Interviewer: The target is a bacterial AraC-type arabinose-binding/dimerisation domain-containing protein, with this sequence: MHQQMKELPLVEDYGEGFRSRMVEWGGMIVSYETFPNGTDATPLFKGLPGDMCQAPHWGYILKGRVRIKTTNRDFVLKTGDVYYLEPGHVPVYEEDTEVLEFSPREAYQHTIDVVNKNIAASPGAKPLMSERHD

The starting binder is a nanobody, numbered sequentially along its chain: QVQLQESGGGLVQPGGSLRLSCAASGFMIGDAASSWVRQAPGEGREWVSSIYRNVNLTFYAKSVKGRFTIARDNVKNTLYLLMDSLKSDDTAVYYCAKWKIVGNEPVYSWGQGTQVTVSS

Folding the sequences together gives this model.
Amino acid sequence: MHQQMKELPLVEDYGEGFRSRMVEWGGMIVSYETFPNGTDATPLFKGLPGDMCQAPHWGYILKGRVRIKTTNRDFVLKTGDVYYLEPGHVPVYEEDTEVLEFSPREAYQHTIDVVNKNIAASPGAKPLMSERHD
Amino acid sequence: QVQLQESGGGLVQPGGSLRLSCAASGFMIGDAASSWVRQAPGEGREWVSSIYRNVNLTFYAKSVKGRFTIARDNVKNTLYLLMDSLKSDDTAVYYCAKWKIVGNEPVYSWGQGTQVTVSS
Repeated sequence: MHQQMKELPLVEDYGEGFRSRMVEWGGMIVSYETFPNGTDATPLFKGLPGDMCQAPHWGYILKGRVRIKTTNRDFVLKTGDVYYLEPGHVPVYEEDTEVLEFSPREAYQHTIDVVNKNIAASPGAKPLMSERHD
Repeated sequence: QVQLQESGGGLVQPGGSLRLSCAASGFMIGDAASSWVRQAPGEGREWVSSIYRNVNLTFYAKSVKGRFTIARDNVKNTLYLLMDSLKSDDTAVYYCAKWKIVGNEPVYSWGQGTQVTVSS
């Protein structure tokens, strides 16, 4: 199986602010994503252990700059870096960034299930059967 | 049916503030990605801001970051845009939009828009 990054299935597009393309191959989520400068992903992870993403990530920074916050330390990923992110991290994008990232499907899905469960508990929320979950 | 209704536009002096509202019907605003887009006279549409479903993760165009705030009220089923420190360049018709992906492309549903005019 192979595909151009820009031809992967589109799953999110916030008017060129945040764009995500993803496919599941061989038990891994393969994602191509863009984030505008100043994006702080902290709100995505509320309610997870430490309010942090618990999915391990392997990836490559195609362009940009990302500060990774962890319990113990912060560090920066930049254009051309290959990386492994252990569970317990939050990205903060310091430049417009393009990333190719790989995550185990089950760990990725667990994170999303926790986020969706928190939203379903909000007043006025409905159980979701939409074509796209935000 | 899915409907979006913008309101709260008007005439304001430079440096002033406005709050735009977008009332949603036929769907729950918290279940969809939602955006504000604007169109100035003689120009194409310009993305302004978006809010992620389920959580308060927000995105802003560089031209408005630090001045505009997008917000969502799931109980009132309403999207807001709080605009501060308005400039003449912010003069436009403002639309809220709901969108989904069809055939690997975004497809938008729009409101009718509300006029914002910034002039001294």

Designer: Every structure and outcome here is a computed prediction, with no lab measurement behind it.

Interviewer: I'm thinking about Y52L with N104D for the binder. Is it worth it?

Designer: Probably not; binding is predicted to fall, so the start remains our baseline. There, binder Y52 in CDR2 rests against target E12, Y14 and L44, while binder N104 in CDR3 hydrogen-bonds to the backbone of target L10. The candidate has no reliable pose, and the two mutations' effects can't be separated.

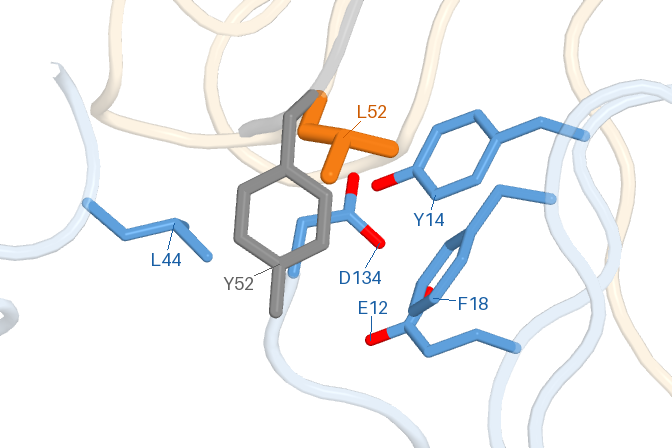
Y52L on the earlier pose near target E12, Y14 and L44, with the old side chain gray, the new one orange and target residues blue. Dashes in these pictures mark polar contacts in a single prediction; the description keeps to bonds found in a majority of the models.

Interviewer: M28T: keep or toss?

Designer: Keep; predicted binding improves, making this the baseline. Binder M28 in CDR1 only grazes target G124, and threonine makes no lasting contact. Elsewhere, binder R53 gains a backbone hydrogen bond to target Y14, so the benefit may be indirect, through how the loops settle.

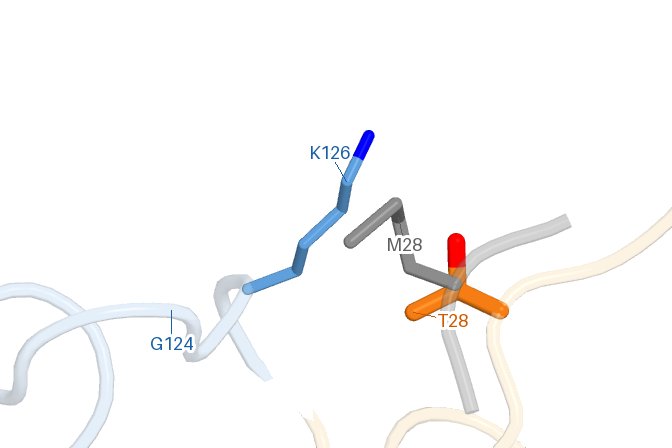
M28T beside target G124 and K126.

Interviewer: Where does Y52P land relative to the baseline?

Designer: Far below it in the predictions, so tyrosine stays. In the baseline, binder Y52 hydrogen-bonds to target E12 and nestles against Y14, F18 and L44. The proline candidate can't be placed with confidence. Proline lacks both the aromatic ring and the hydroxyl, and its constrained backbone may also distort CDR2.

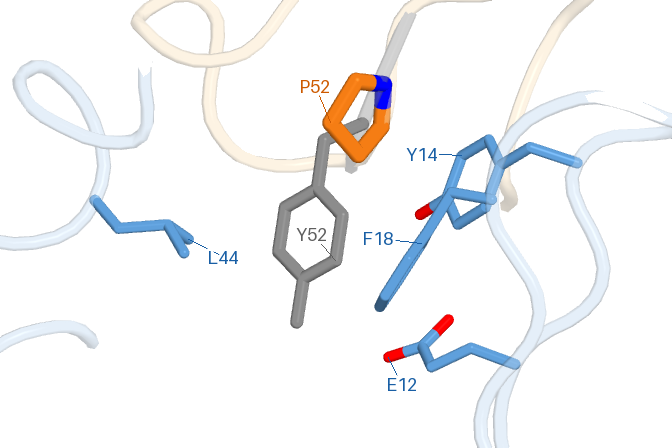
Y52P overlaid on the earlier pose, among target E12, Y14, F18 and L44.

Interviewer: Before I put I101P on the order sheet, is it expected to hurt binding?

Designer: Yes, predicted binding suffers, so leave it off. Binder I101 in CDR3 lies against target L10 and V11, a good hydrophobic match. No dependable pose emerges with proline, which probably covers that patch less well or bends the loop away.

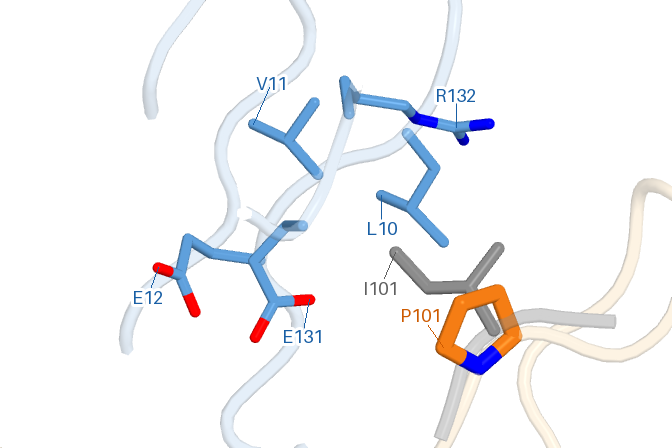
I101P on the earlier pose, near target L10, V11 and E12.

Interviewer: My colleague expects S34M with N104D to change binding. Is that so?

Designer: Yes, it's predicted to be far weaker, and the baseline stands. Binder S34 only brushes target Y14, while binder N104 touches target P9 and hydrogen-bonds to the L10 backbone. The candidate's placement is uncertain. Aspartate can't donate a hydrogen bond as asparagine does, and N104D appears in both unfavorable pairs so far, but the bulkier methionine could also be responsible.

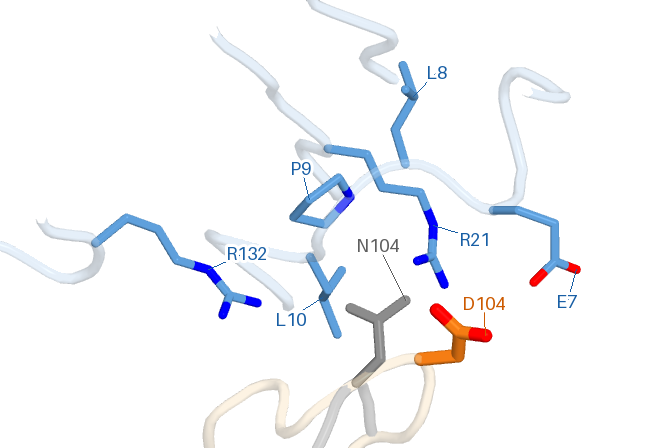
N104D on the earlier pose, with target P9, L10, R21 and R132.

Interviewer: Do N54H and V55T together weaken the modelled interaction?

Designer: Yes, it's predicted to weaken sharply, so neither is kept. In the binder's CDR2, N54 leans on target I119, and V55 on target P43 and I119. The pair yields no trustworthy pose. Histidine may crowd this spot, or threonine's hydroxyl may suit those nonpolar neighbors poorly.

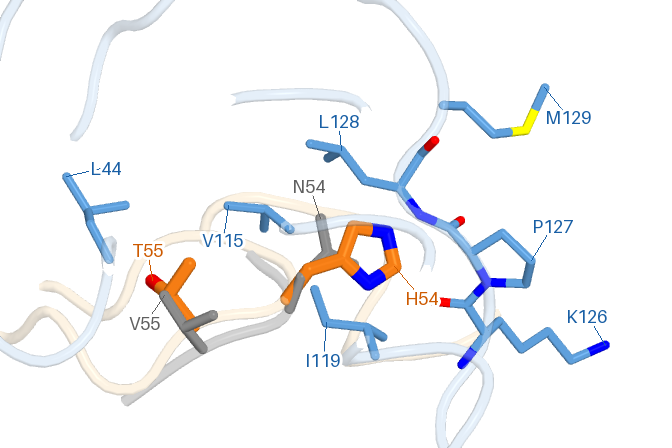
N54H and V55T overlaid on the earlier pose, near target L44, I119 and P127.

Interviewer: What about W99I? Is that worth making?

Designer: Probably, yes. A large gain in binding is predicted, and it joins the baseline. Binder W99 in CDR3 contacts target Y14, whereas isoleucine fits against both D13 and Y14. Binder R53 also picks up target I119. My inference is that the compact, branched side chain lets the surfaces seat more closely.

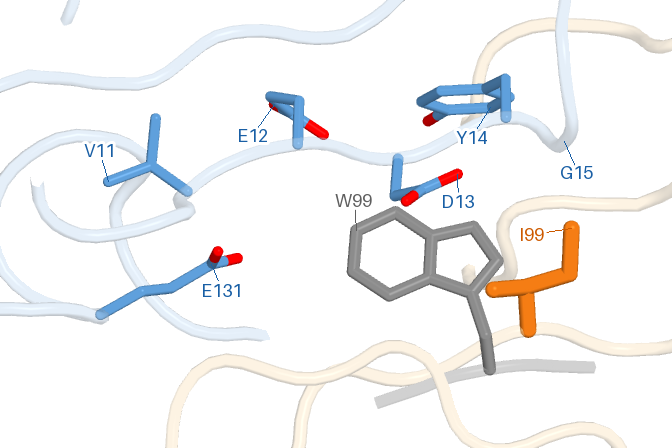
W99I beside target E12, D13, Y14 and G15.

Interviewer: I51S plus I101K: keep or toss?

Designer: Toss; computed binding worsens greatly. Binder I51 hardly reaches target Y14, but binder I101 lies along target L10, V11 and E12. The candidate has no convincing pose. Lysine would put a charge on a partly greasy patch, and serine might loosen the nanobody's own packing, so either could contribute.

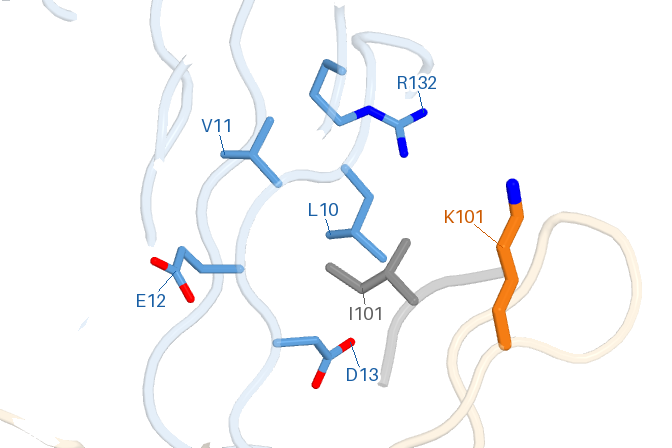
I101K on the earlier pose, near target L10, V11, E12 and R132.

Interviewer: Where does V107Y land against the baseline?

Designer: On par, by prediction, so the baseline keeps valine. Neither residue at this CDR3 position holds a contact with the target. Binder F59 gains a contact with target G17, without evident benefit.

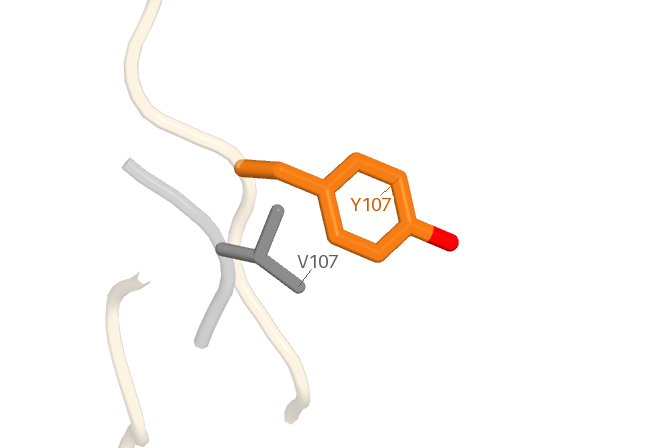
V107Y, with no target residue close enough to draw.

Interviewer: Before I order N104I, would you expect it to hurt binding?

Designer: Yes, predicted binding suffers badly, and asparagine stays. Binder N104 sits against target P9 and hydrogen-bonds to the L10 backbone, while isoleucine merely skims P9, L10 and R21. Binder P106 gains contact with target L10, but that doesn't compensate. This single mutation suggests that the amide's hydrogen bond matters more here than hydrophobic surface.

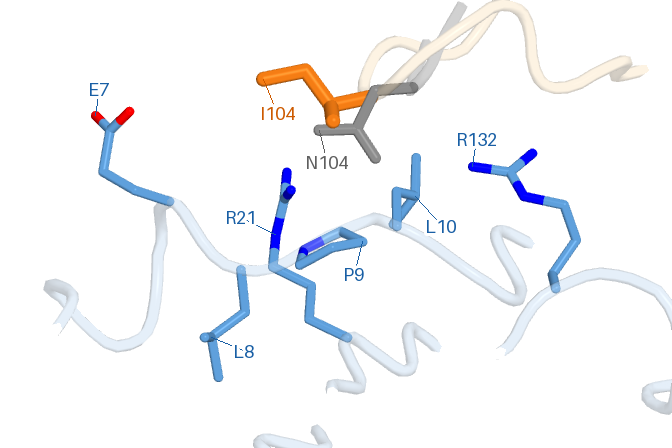
N104I among target P9, L10, R21 and R132.

Interviewer: Is it true, as my colleague expects, that I99L binds more poorly than the baseline?

Designer: Yes, the prediction agrees by a wide margin, so isoleucine stays. Leucine retains target D13 but loses Y14, and binder R53 loses target I119. The two side chains are the same size but branch at different carbons. Taken with the tryptophan result, that points to a need for a particular shape.

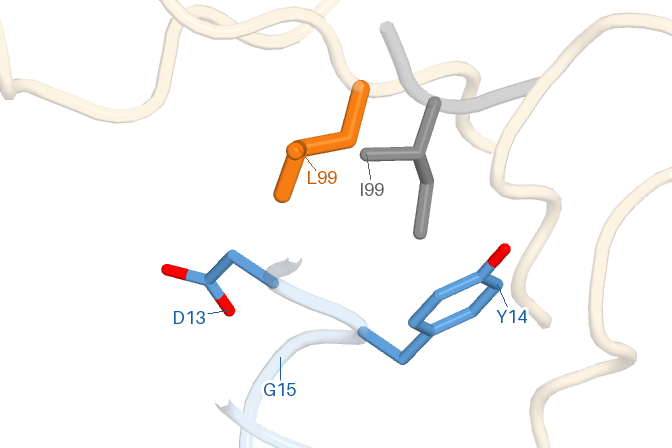
I99L next to target D13, Y14 and G15.

Interviewer: Does R53H weaken the predicted interaction?

Designer: Yes, modelled binding drops steeply, and arginine is retained. Binder R53 forms a salt bridge with target E12, makes a backbone hydrogen bond to Y14 and rests on I119. With histidine, the binder adopts a different pose in which that residue just grazes target L10. Shorter and mostly uncharged, histidine probably can't replace arginine's reach or charge pairing.

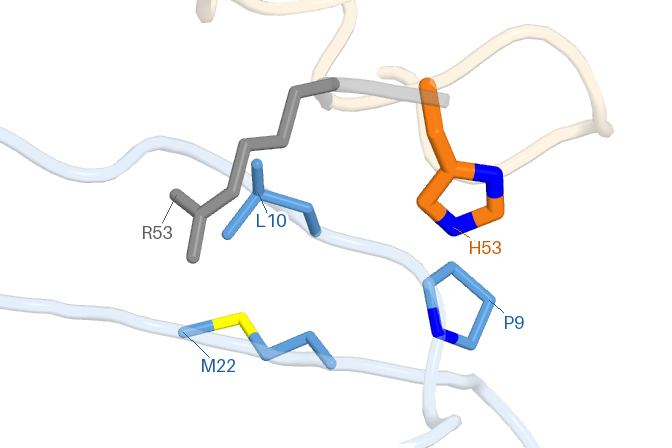
R53H near target P9, L10 and M22, with the earlier binder laid onto the candidate's pose.

Interviewer: I'm considering D31N with V55Y. Is that worthwhile?

Designer: Probably not; binding is predicted to fall a long way, so the baseline holds. Binder D31 lightly touches target S122 and P123, as binder V55 does target P43, L44 and N118. The candidate can't be positioned reliably, and such faint contacts don't explain so large a loss. Tyrosine may be too bulky, but the lost charge could matter too.

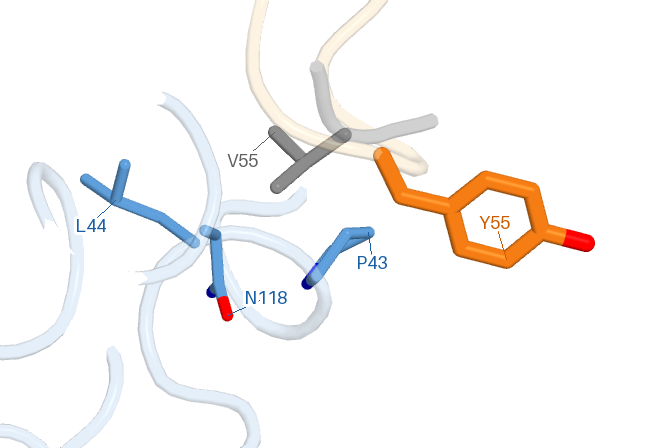
V55Y on the earlier pose, beside target P43, L44 and N118.

Interviewer: S50T with F59I: keep or toss?

Designer: Toss; expected binding is much worse. Binder S50 touches target Y14 and hydrogen-bonds to its backbone, while binder F59 spreads across target Y14, F18, P36 and T39. No clear pose results for the pair. Threonine's extra methyl may crowd the hydrogen bond, and isoleucine may not cover what a flat ring does.

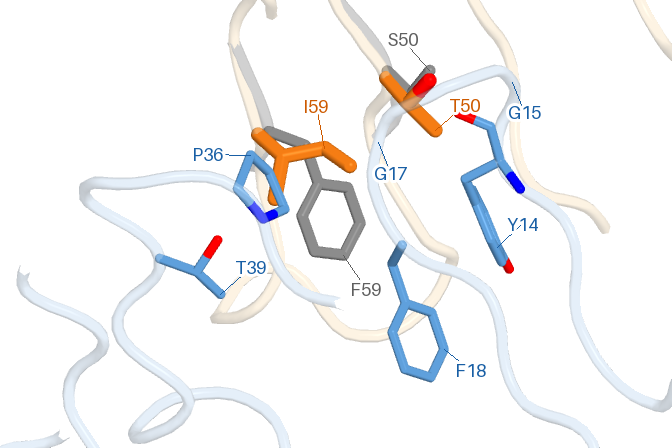
S50T and F59I overlaid on the earlier pose, with target Y14, F18, P36 and T39.

Interviewer: Where does N54G with V107Y land relative to the baseline?

Designer: Above it in predicted binding, so both are carried forward. Binder N54 leans on target I119, whereas glycine lightly brushes N118, I119, A121 and S122. Binder Y107 again makes no steady contact. In CDR1, binder G30 gains a backbone hydrogen bond to target S122, and binder D31 now touches target G124 and hydrogen-bonds to its backbone. Since V107Y alone is neutral, N54G is the likelier cause, perhaps by letting CDR1 approach, though the two could cooperate.

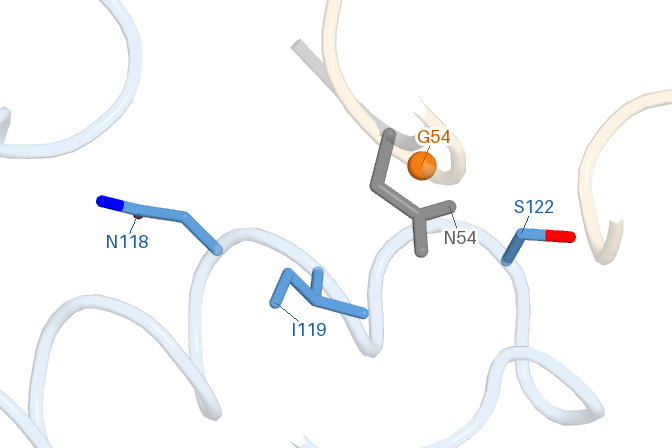
N54G beside target N118, I119 and S122.

Interviewer: Which design comes out best overall?

Designer: The one carrying M28T, N54G, W99I and V107Y. It ranks far above the start, with a confidently predicted interface: QVQLQESGGGLVQPGGSLRLSCAASGFTIGDAASSWVRQAPGEGREWVSSIYRGVNLTFYAKSVKGRFTIARDNVKNTLYLLMDSLKSDDTAVYYCAKIKIVGNEPYYSWGQGTQVTVSS

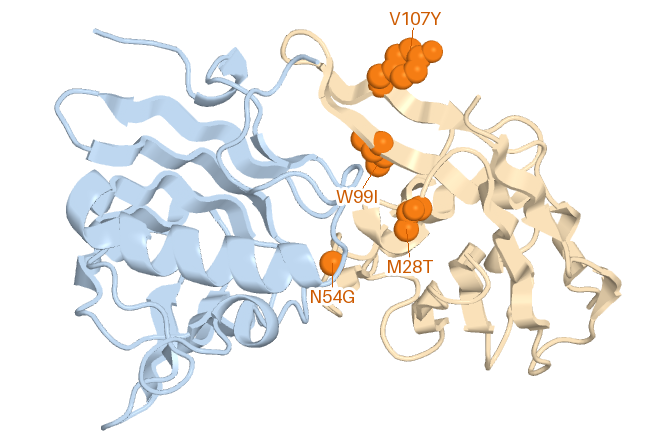
The whole final complex, with the target pale blue, the binder pale orange and side chains that differ from the start as orange spheres.

Interviewer: So what does this target want from a binder?

Designer: The predictions favor a close fit along the target's stretch from P9 to Y14. Binder Y52 and F59 set aromatic rings against target Y14 and F18, binder W47 and S50 hydrogen-bond to the Y14 backbone, and binder R53 offers a long, positive side chain to target E12. Of these, only Y52 and R53 have support from single mutations.

In CDR3, they favor isoleucine at 99 against target D13 and Y14, a hydrophobic I101 over target L10 and V11, and an amide at 104 for the L10 backbone. Glycine at binder 54 appears to help CDR1 reach the target's loop from S122 to A125, while binder 107 tolerates valine or tyrosine.

On the binder, they argue against proline at 52 or 101, histidine at 53, leucine or tryptophan at 99, and isoleucine at 104. Even a swap as modest as isoleucine to leucine can cost much of the predicted binding.